# Side-chain replacements in a nanobody against precorrin-2 C20-methyltransferase

A proline in a surface loop of archaeal precorrin-2 C20-methyltransferase marked the site studied here, offering a small nonpolar surface beside charged residues. The binder was a 123-residue nanobody (VHH). All structures and outcomes below were computed, and remain unverified predictions.

Target sequence: MKLYCVGCGPGDPELLTVRAVNLIRGAEVIFAPTAREGKPSIALSVVEQYVDKAAKAVSLVFPMVKDRESLKDYWRRNADEIASAVRSGKKVVYLTVGDPALYSTWIYIHRELKKSHPDVEVEIVPGVASMFAIANKAKISLAEGDETVAIVPACYDMERVKRTANACDTVIFLKDGRYFDNVISMLGEAGFPDDASIAIAQDVDSEGEILEMTTLADQRGRKGPTEKYFSIMVAKKKSARQQQQQ

Starting nanobody: QVQLVESGGGLVQAGGSLRLSCAASGRTSDITSMGWFRQAPGKERESVAAISMKINAEHYADSVKGRFTISRDNSKNTVYLQMNSLKPEDTAVYYCAALVVRKGYFPSVTYYWGQGTQVTVSS

Co-folded model of the target and the binder:
Amino acid sequence: MKLYCVGCGPGDPELLTVRAVNLIRGAEVIFAPTAREGKPSIALSVVEQYVDKAAKAVSLVFPMVKDRESLKDYWRRNADEIASAVRSGKKVVYLTVGDPALYSTWIYIHRELKKSHPDVEVEIVPGVASMFAIANKAKISLAEGDETVAIVPACYDMERVKRTANACDTVIFLKDGRYFDNVISMLGEAGFPDDASIAIAQDVDSEGEILEMTTLADQRGRKGPTEKYFSIMVAKKKSARQQQQQ
Amino acid sequence: QVQLVESGGGLVQAGGSLRLSCAASGRTSDITSMGWFRQAPGKERESVAAISMKINAEHYADSVKGRFTISRDNSKNTVYLQMNSLKPEDTAVYYCAALVVRKGYFPSVTYYWGQGTQVTVSS
Repeated sequence: MKLYCVGCGPGDPELLTVRAVNLIRGAEVIFAPTAREGKPSIALSVVEQYVDKAAKAVSLVFPMVKDRESLKDYWRRNADEIASAVRSGKKVVYLTVGDPALYSTWIYIHRELKKSHPDVEVEIVPGVASMFAIANKAKISLAEGDETVAIVPACYDMERVKRTANACDTVIFLKDGRYFDNVISMLGEAGFPDDASIAIAQDVDSEGEILEMTTLADQRGRKGPTEKYFSIMVAKKKSARQQQQQ
Repeated sequence: QVQLVESGGGLVQAGGSLRLSCAASGRTSDITSMGWFRQAPGKERESVAAISMKINAEHYADSVKGRFTISRDNSKNTVYLQMNSLKPEDTAVYYCAALVVRKGYFPSVTYYWGQGTQVTVSS
């Protein structure tokens, strides 16, 4: 009894791996996460052109709630539903956007499967993480030499974010535009100079897509970001000029 | 630029049935899924059922599973909601929605809404 967890990449069907495409084409049941009932699964939409017409696609709810015990109930129920499909002898795939190893719902499913369904074997197929796709579209490197990179998924604890940013050469901020002004101010306090390189990506590869290369100084005083202000921001302590000289 | 036209609402006794329909026009080839939401007085709008226009995928709210069935006719760009065993708590304005998922490095969802149709279930 085998389950495939498949990373779907950043959202471009042409950035699926060959193994991902082959597994999706062969799947009889496809599971994908969604944040709430009625919200479409992004992962399913990315892969839909490869899904067999006879295959059943199922969205599983992973709610954004604070109660840890309620979350565990959802994880357990979702894992049980996946395991039931695997036990029926069907070819089953679980999808995640990007790569399963980083901030994915697969982490919770895998934990529950090991606990309650140890007879289910898993194979995990990687995918292209959004931050790498964005860096390449922006034509920038994330790190060279002995530089360190931090990935920051949330900015609600700004003191922790500041300590992290101070210790690193590159910081990648994921989908937290609510804190844009605070992040810009914090970066200066964390040792980012005025000419530090800032790359901002919003709605990349869609209508109204913006990819902006700028500096920390140019972003000071910028008004009022919304949740769509940036999808990813990359801040590098080295300026574009310094990166060229090395 | 998707327009939605709903029909089939009305007044029905508890235990009865209604069939809602929603026809899409405009840029219908972009539609990823269609579905139904409802809003009772004093409550937030909630998802009822949804169906993919592209693949074999359906979703139902727990409160309607086994009683409601969503279906589609892609030749008419229309979805239907068969509502059976209706209860007074099903009373709400029912809104058709069409969802367009834009693909790319950061996919997004756009919702298009109908005007709503009243469903009233008397006890």

Numbering is sequential along each chain rather than by an antibody scheme. Initially, the binder's CDR3 loop covered that proline, target Pro40, and reached target Gly11 and Ile134, while CDR2 lay against target Glu48 and the strand carrying Ala57. Each mutant was compared with the baseline, the best design up to that point. All replacements were in the binder.

## Ser33Gln/Tyr111Trp

When Ser33Gln/Tyr111Trp was introduced, the predicted verdict for binding was impairment. CDR1 Ser33 and CDR3 Tyr111 had only grazed target Pro40, and both larger side chains packed against it. Binder Val109 lost its contact there, suggesting competition for a small surface.

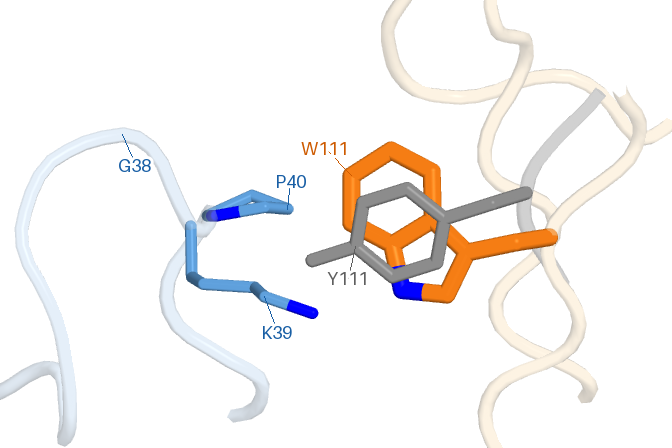
Tyr111Trp beside target Gly38, Lys39 and Pro40, with the old side chain gray, the new one orange and target residues blue. In every panel, a dashed line is a polar contact in that particular model; the discussion ignores those that don't recur across predictions.

## Gly104Tyr

Once Gly104Tyr was considered, binding was expected to fall sharply relative to the baseline. Gly104, in CDR3, had formed a backbone hydrogen bond with target Gly11. The mutant could not be placed reliably, so its contacts offered no explanation.

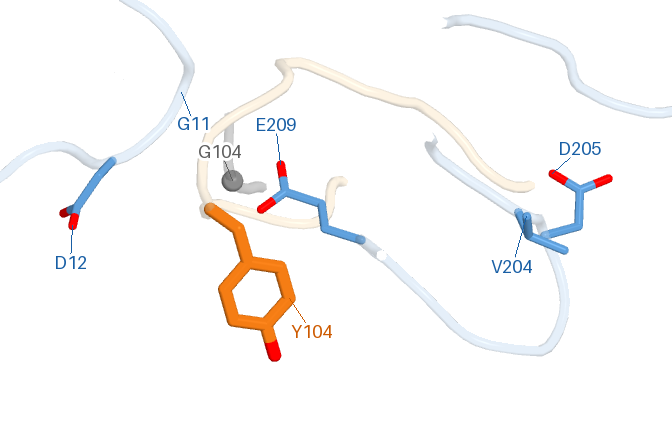
Gly104Tyr with target Gly11, Asp12, Asp205 and Glu209.

## Ala57Pro

For Ala57Pro, in CDR2, predicted binding was lower. The proline extended the alanine's packing from target Ala57 to Val58 and Ser59, but neighboring binder Asn56 lost its backbone hydrogen bond to target Ala57. The rigid ring probably disturbed the pairing with this strand.

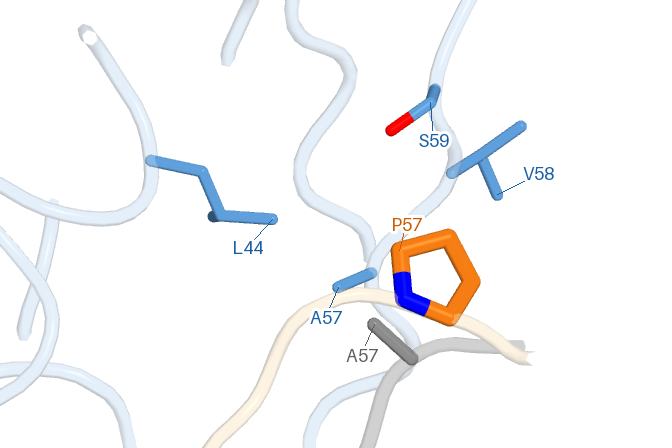
Ala57Pro with target Ala57, Val58 and Ser59.

## Phe106Met

With Phe106Met, the binder was predicted to bind more avidly, and this mutant became the baseline. The CDR3 phenylalanine had contacted target Ile134, Ser231 and Ile232. Methionine traded Ile232 for Ala201, Gln202 and Val204, and binder Tyr105 gained a backbone hydrogen bond to target Asp205. A flexible nonpolar chain apparently fitted better than a rigid ring.

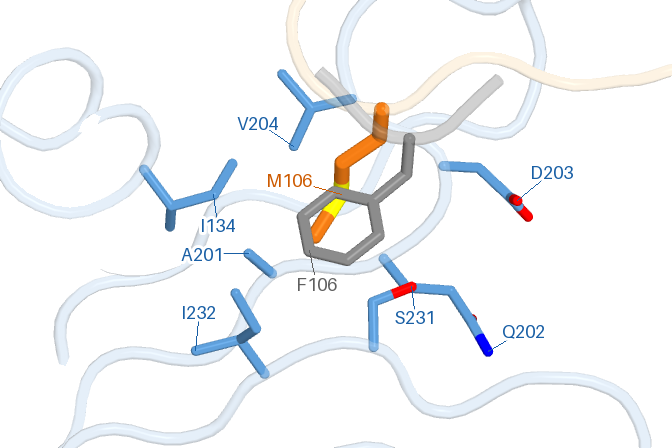
Phe106Met with target Ile134, Ala201, Val204 and Ile232.

## Met106Lys

Introducing Met106Lys impaired predicted binding. Lysine gave up the methionine's packing, including that against target Ile134 and Val204, and made a backbone hydrogen bond to target Asp205. Although similarly flexible, its charged chain probably suited this largely nonpolar patch poorly.

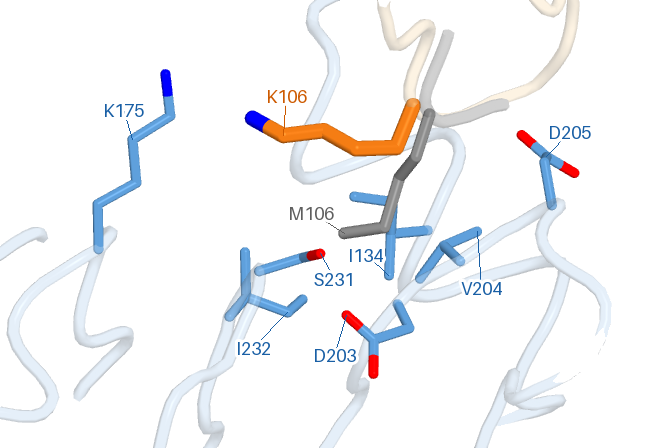
Met106Lys with target Ile134, Val204 and Asp205.

## Gly104Ser/Tyr111Gly

For the Gly104Ser/Tyr111Gly variant, binding was expected to decrease greatly. Baseline Gly104 hydrogen-bonded to the backbones of target Gly11 and Asp12; serine retained the Asp12 bond and added one to Glu209. Gly111 lacked even the tyrosine's faint contact with target Arg36 and Lys39. The two effects could not be separated.

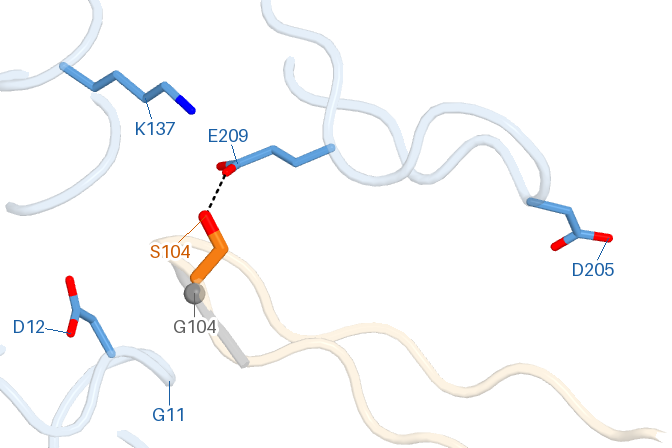
Gly104Ser with target Gly11, Asp12 and Glu209.

## Ser52Tyr

For Ser52Tyr, predicted binding was much higher, and the replacement was carried forward. The CDR2 serine had made no persistent contact. Tyrosine packed against target Pro40 and Leu44 and hydrogen-bonded to Ser59 and the Ser41 backbone, while binder Lys54 gained a salt bridge to target Glu48. A long aromatic side chain with a polar tip seemed to fill unused space.

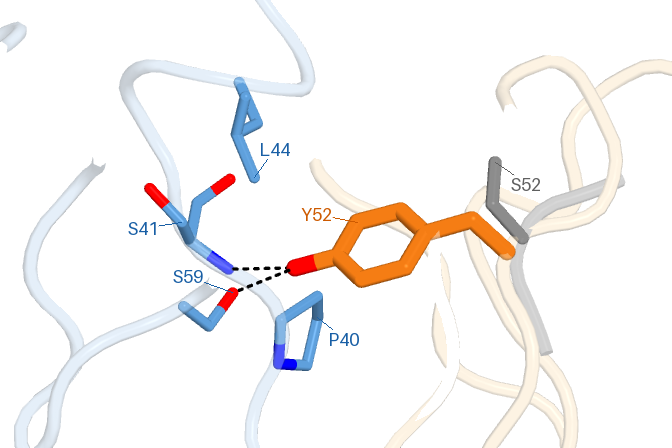
Ser52Tyr with target Pro40, Ser41, Leu44 and Ser59.

## Gly104Val

With Gly104Val, the modelled binder held the target far less avidly. Valine kept the backbone bond to target Asp12 but not that to Gly11, and binder Tyr52 lost its bond to target Ser59. The branched side chain may have disfavored the loop conformation that glycine allowed.

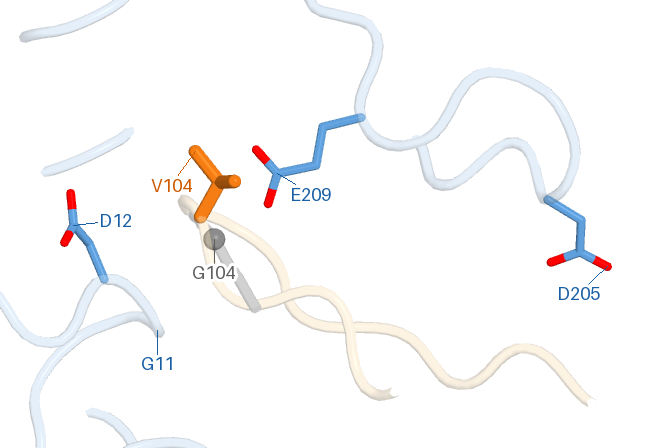
Gly104Val with target Gly11, Asp12 and Glu209.

## Val109Ile/Tyr111Glu

When Val109Ile/Tyr111Glu was introduced, predicted binding improved, and both CDR3 replacements entered the baseline. Valine had contacted target Lys39 and Pro40, whereas the longer isoleucine reached Pro40 and Ile42. Glutamate turned the tyrosine's marginal contact with target Lys39 into a salt bridge. Either the nonpolar packing or the charge pairing could have contributed.

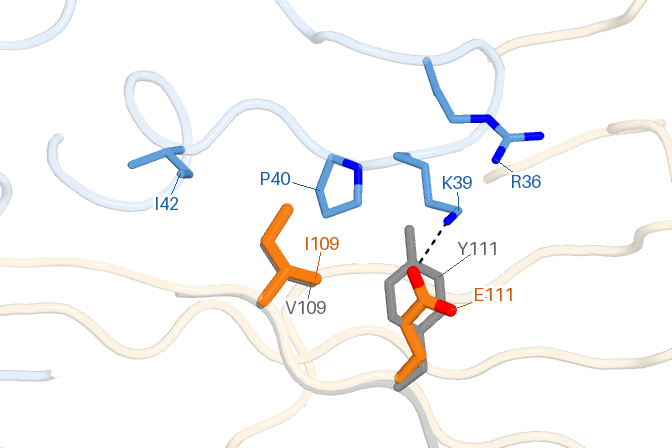
Val109Ile/Tyr111Glu with target Lys39, Pro40 and Ile42.

## Tyr52Ser/Arg102Lys

Once Tyr52Ser/Arg102Lys was considered, binding was expected to decrease. The reversion removed the tyrosine's packing and hydrogen bonds, along with the salt bridge from binder Lys54 to target Glu48. CDR3 Lys102 packed against target Ser206, which arginine had only brushed. Given the earlier Ser52Tyr result, losing tyrosine was the likelier cause.

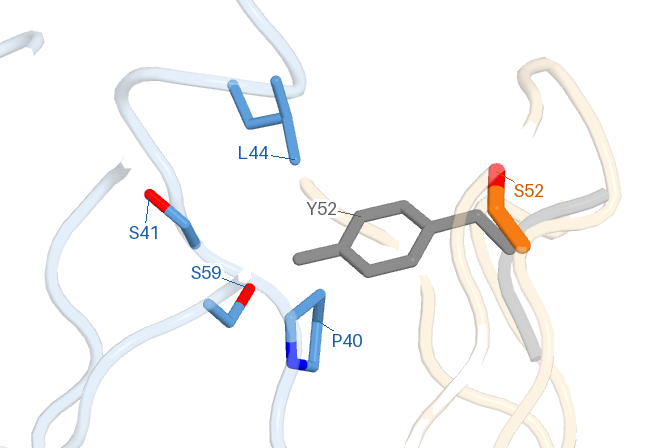
Tyr52Ser with target Pro40, Ser41, Leu44 and Ser59.

## Glu111Asn

For Glu111Asn, computed binding was lower. The shorter, neutral asparagine lost the salt bridge to target Lys39 and found no lasting contact. This single replacement supported a role for the negative charge, even though binder Arg102 gained a salt bridge to target Asp203.

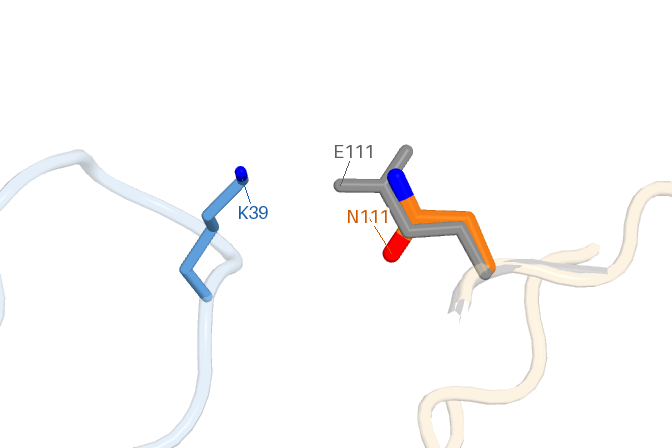
Glu111Asn with target Lys39.

## Ser33Asn/Gly104Tyr

With Ser33Asn/Gly104Tyr, the binder was predicted to bind much less avidly. Asn33 packed against target Pro40, which serine had grazed. Tyr104 preserved the glycine's backbone bonds and reached target Glu209, but binder Lys103 left target Pro13 and binder Met106 left target Val204. The earlier Gly104Tyr result pointed to the tyrosine, perhaps through displacement of its neighbors.

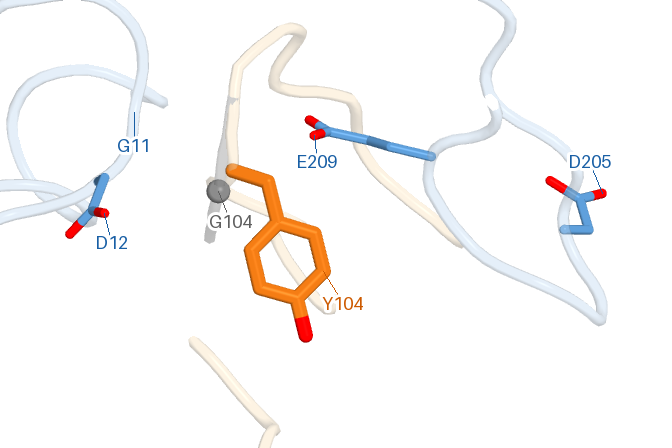
Gly104Tyr with target Gly11, Asp12 and Glu209.

## Gly104Lys

Introducing Gly104Lys gave a predicted impairment. Lysine packed against target Asp12 and kept the backbone bond to it, but lost the bond to Gly11. Binder Asn56 also lost its bonds to target Ala55 and Ala57. No salt bridge appeared, despite acidic target residues nearby.

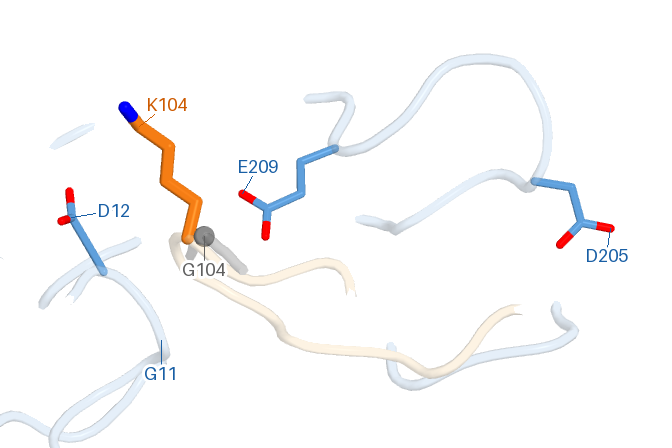
Gly104Lys with target Gly11, Asp12, Asp205 and Glu209.

## Pro107Val/Ile109Pro

For the Pro107Val/Ile109Pro variant, binding was expected to drop steeply. In CDR3, Val107 exchanged the proline's packing against target Pro10 and Gly11 for a backbone bond to Pro10 and contact with Val97. Pro109 left target Pro40 for Phe230, while both positions still touched Ile42. Moving the proline probably reshaped the loop, and binder contacts with target Glu37 and Gly38 also disappeared.

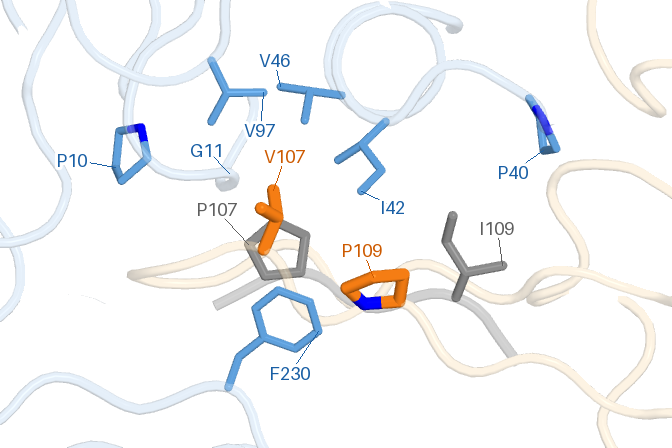
Pro107Val/Ile109Pro with target Pro10, Pro40, Ile42 and Phe230.

## Gly104Ala

For Gly104Ala, predicted binding was lower. Alanine touched target Glu209 but lost the backbone bonds to Gly11 and Asp12. Because even a methyl group was unfavorable, and the penalties at this position did not track size, glycine's backbone freedom may have mattered as well as its smallness.

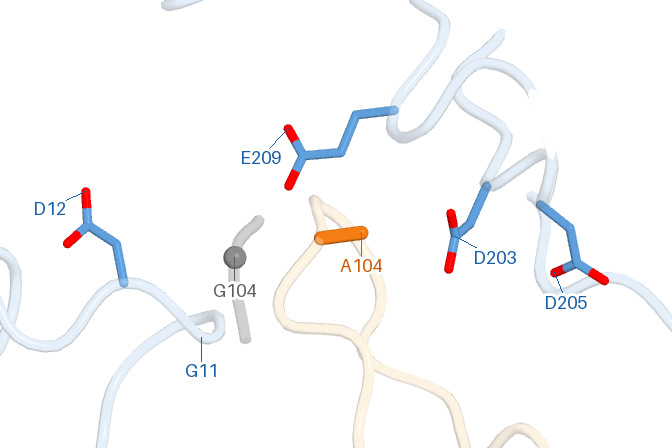
Gly104Ala with target Gly11, Asp12 and Glu209.

## Gly104Asp/Tyr105Lys

With Gly104Asp/Tyr105Lys, the modelled binder bound far less avidly, and in a shifted position. Asp104 bonded to target Asp12 through backbone but lost Gly11. CDR3 Tyr105 had packed against target Leu15, Ala133, Ile134 and Lys137, whereas lysine merely skimmed Glu209. Losing the glycine, the aromatic anchor or both could have explained the decline.

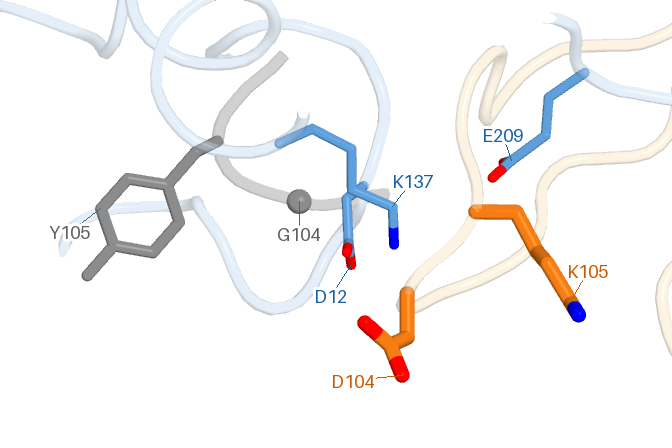
Gly104Asp/Tyr105Lys with target Asp12, Lys137 and Glu209, the old binder superimposed on the new pose.

## Val101Gln/Lys103Gln

When Val101Gln/Lys103Gln was introduced, the predicted verdict was severe impairment. In CDR3, Gln101 kept contact with target Ser45 but lost the valine's packing against Pro40 and Ile42. Gln103 still touched target Pro13 but lacked the lysine's Val46 contact, Ser45 backbone bond and Glu48 salt bridge. Neutral amides apparently could not substitute for this pairing of a nonpolar and a charged side chain.

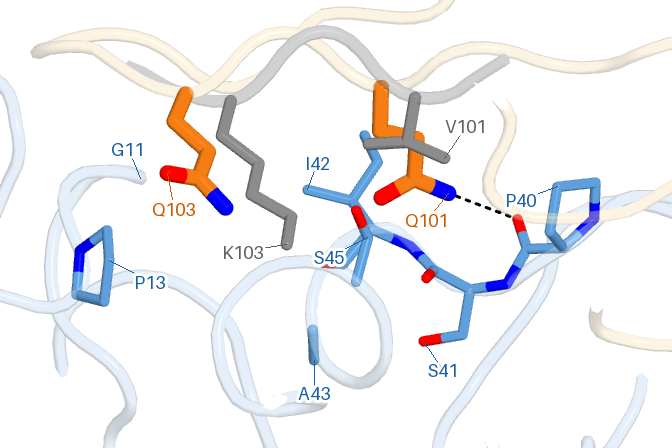
Val101Gln/Lys103Gln with target Pro13, Pro40, Ile42 and Ser45.

## Final design and target preferences

The best design carried Ser52Tyr/Phe106Met/Val109Ile/Tyr111Glu. It was predicted to bind far better than the starting nanobody, with a confidently modelled interface.

Final nanobody: QVQLVESGGGLVQAGGSLRLSCAASGRTSDITSMGWFRQAPGKERESVAAIYMKINAEHYADSVKGRFTISRDNSKNTVYLQMNSLKPEDTAVYYCAALVVRKGYMPSITEYWGQGTQVTVSS

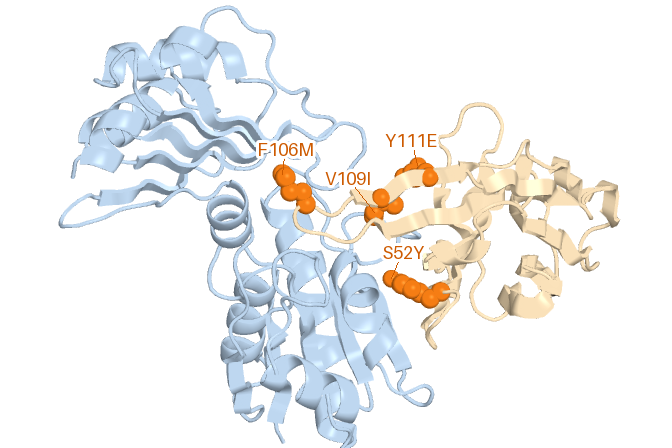
The final complex, with the target pale blue, the binder pale orange and side chains differing from the start as orange spheres.

The predictions favored tyrosine at binder position 52, covering target Pro40 and Leu44 while hydrogen-bonding to Ser41 and Ser59. They also favored flexible, nonpolar methionine at 106, against target Ile134 and Val204, and an acid at 111, facing target Lys39. Glycine was preferred at binder position 104, beside the backbone of target Gly11 and Asp12.

Evidence for the other positions came only from paired replacements. It supported nonpolar Val101, Pro107 and Ile109 around target Pro40 and Ile42, positive Lys103 opposite target Glu48, and aromatic Tyr105 against target Leu15 and Ile134.

The predictions argued against every side chain tried at binder position 104, lysine at 106 and proline at 57, next to the strand pairing. Added contacts were generally not favored when they displaced established packing or backbone hydrogen bonds.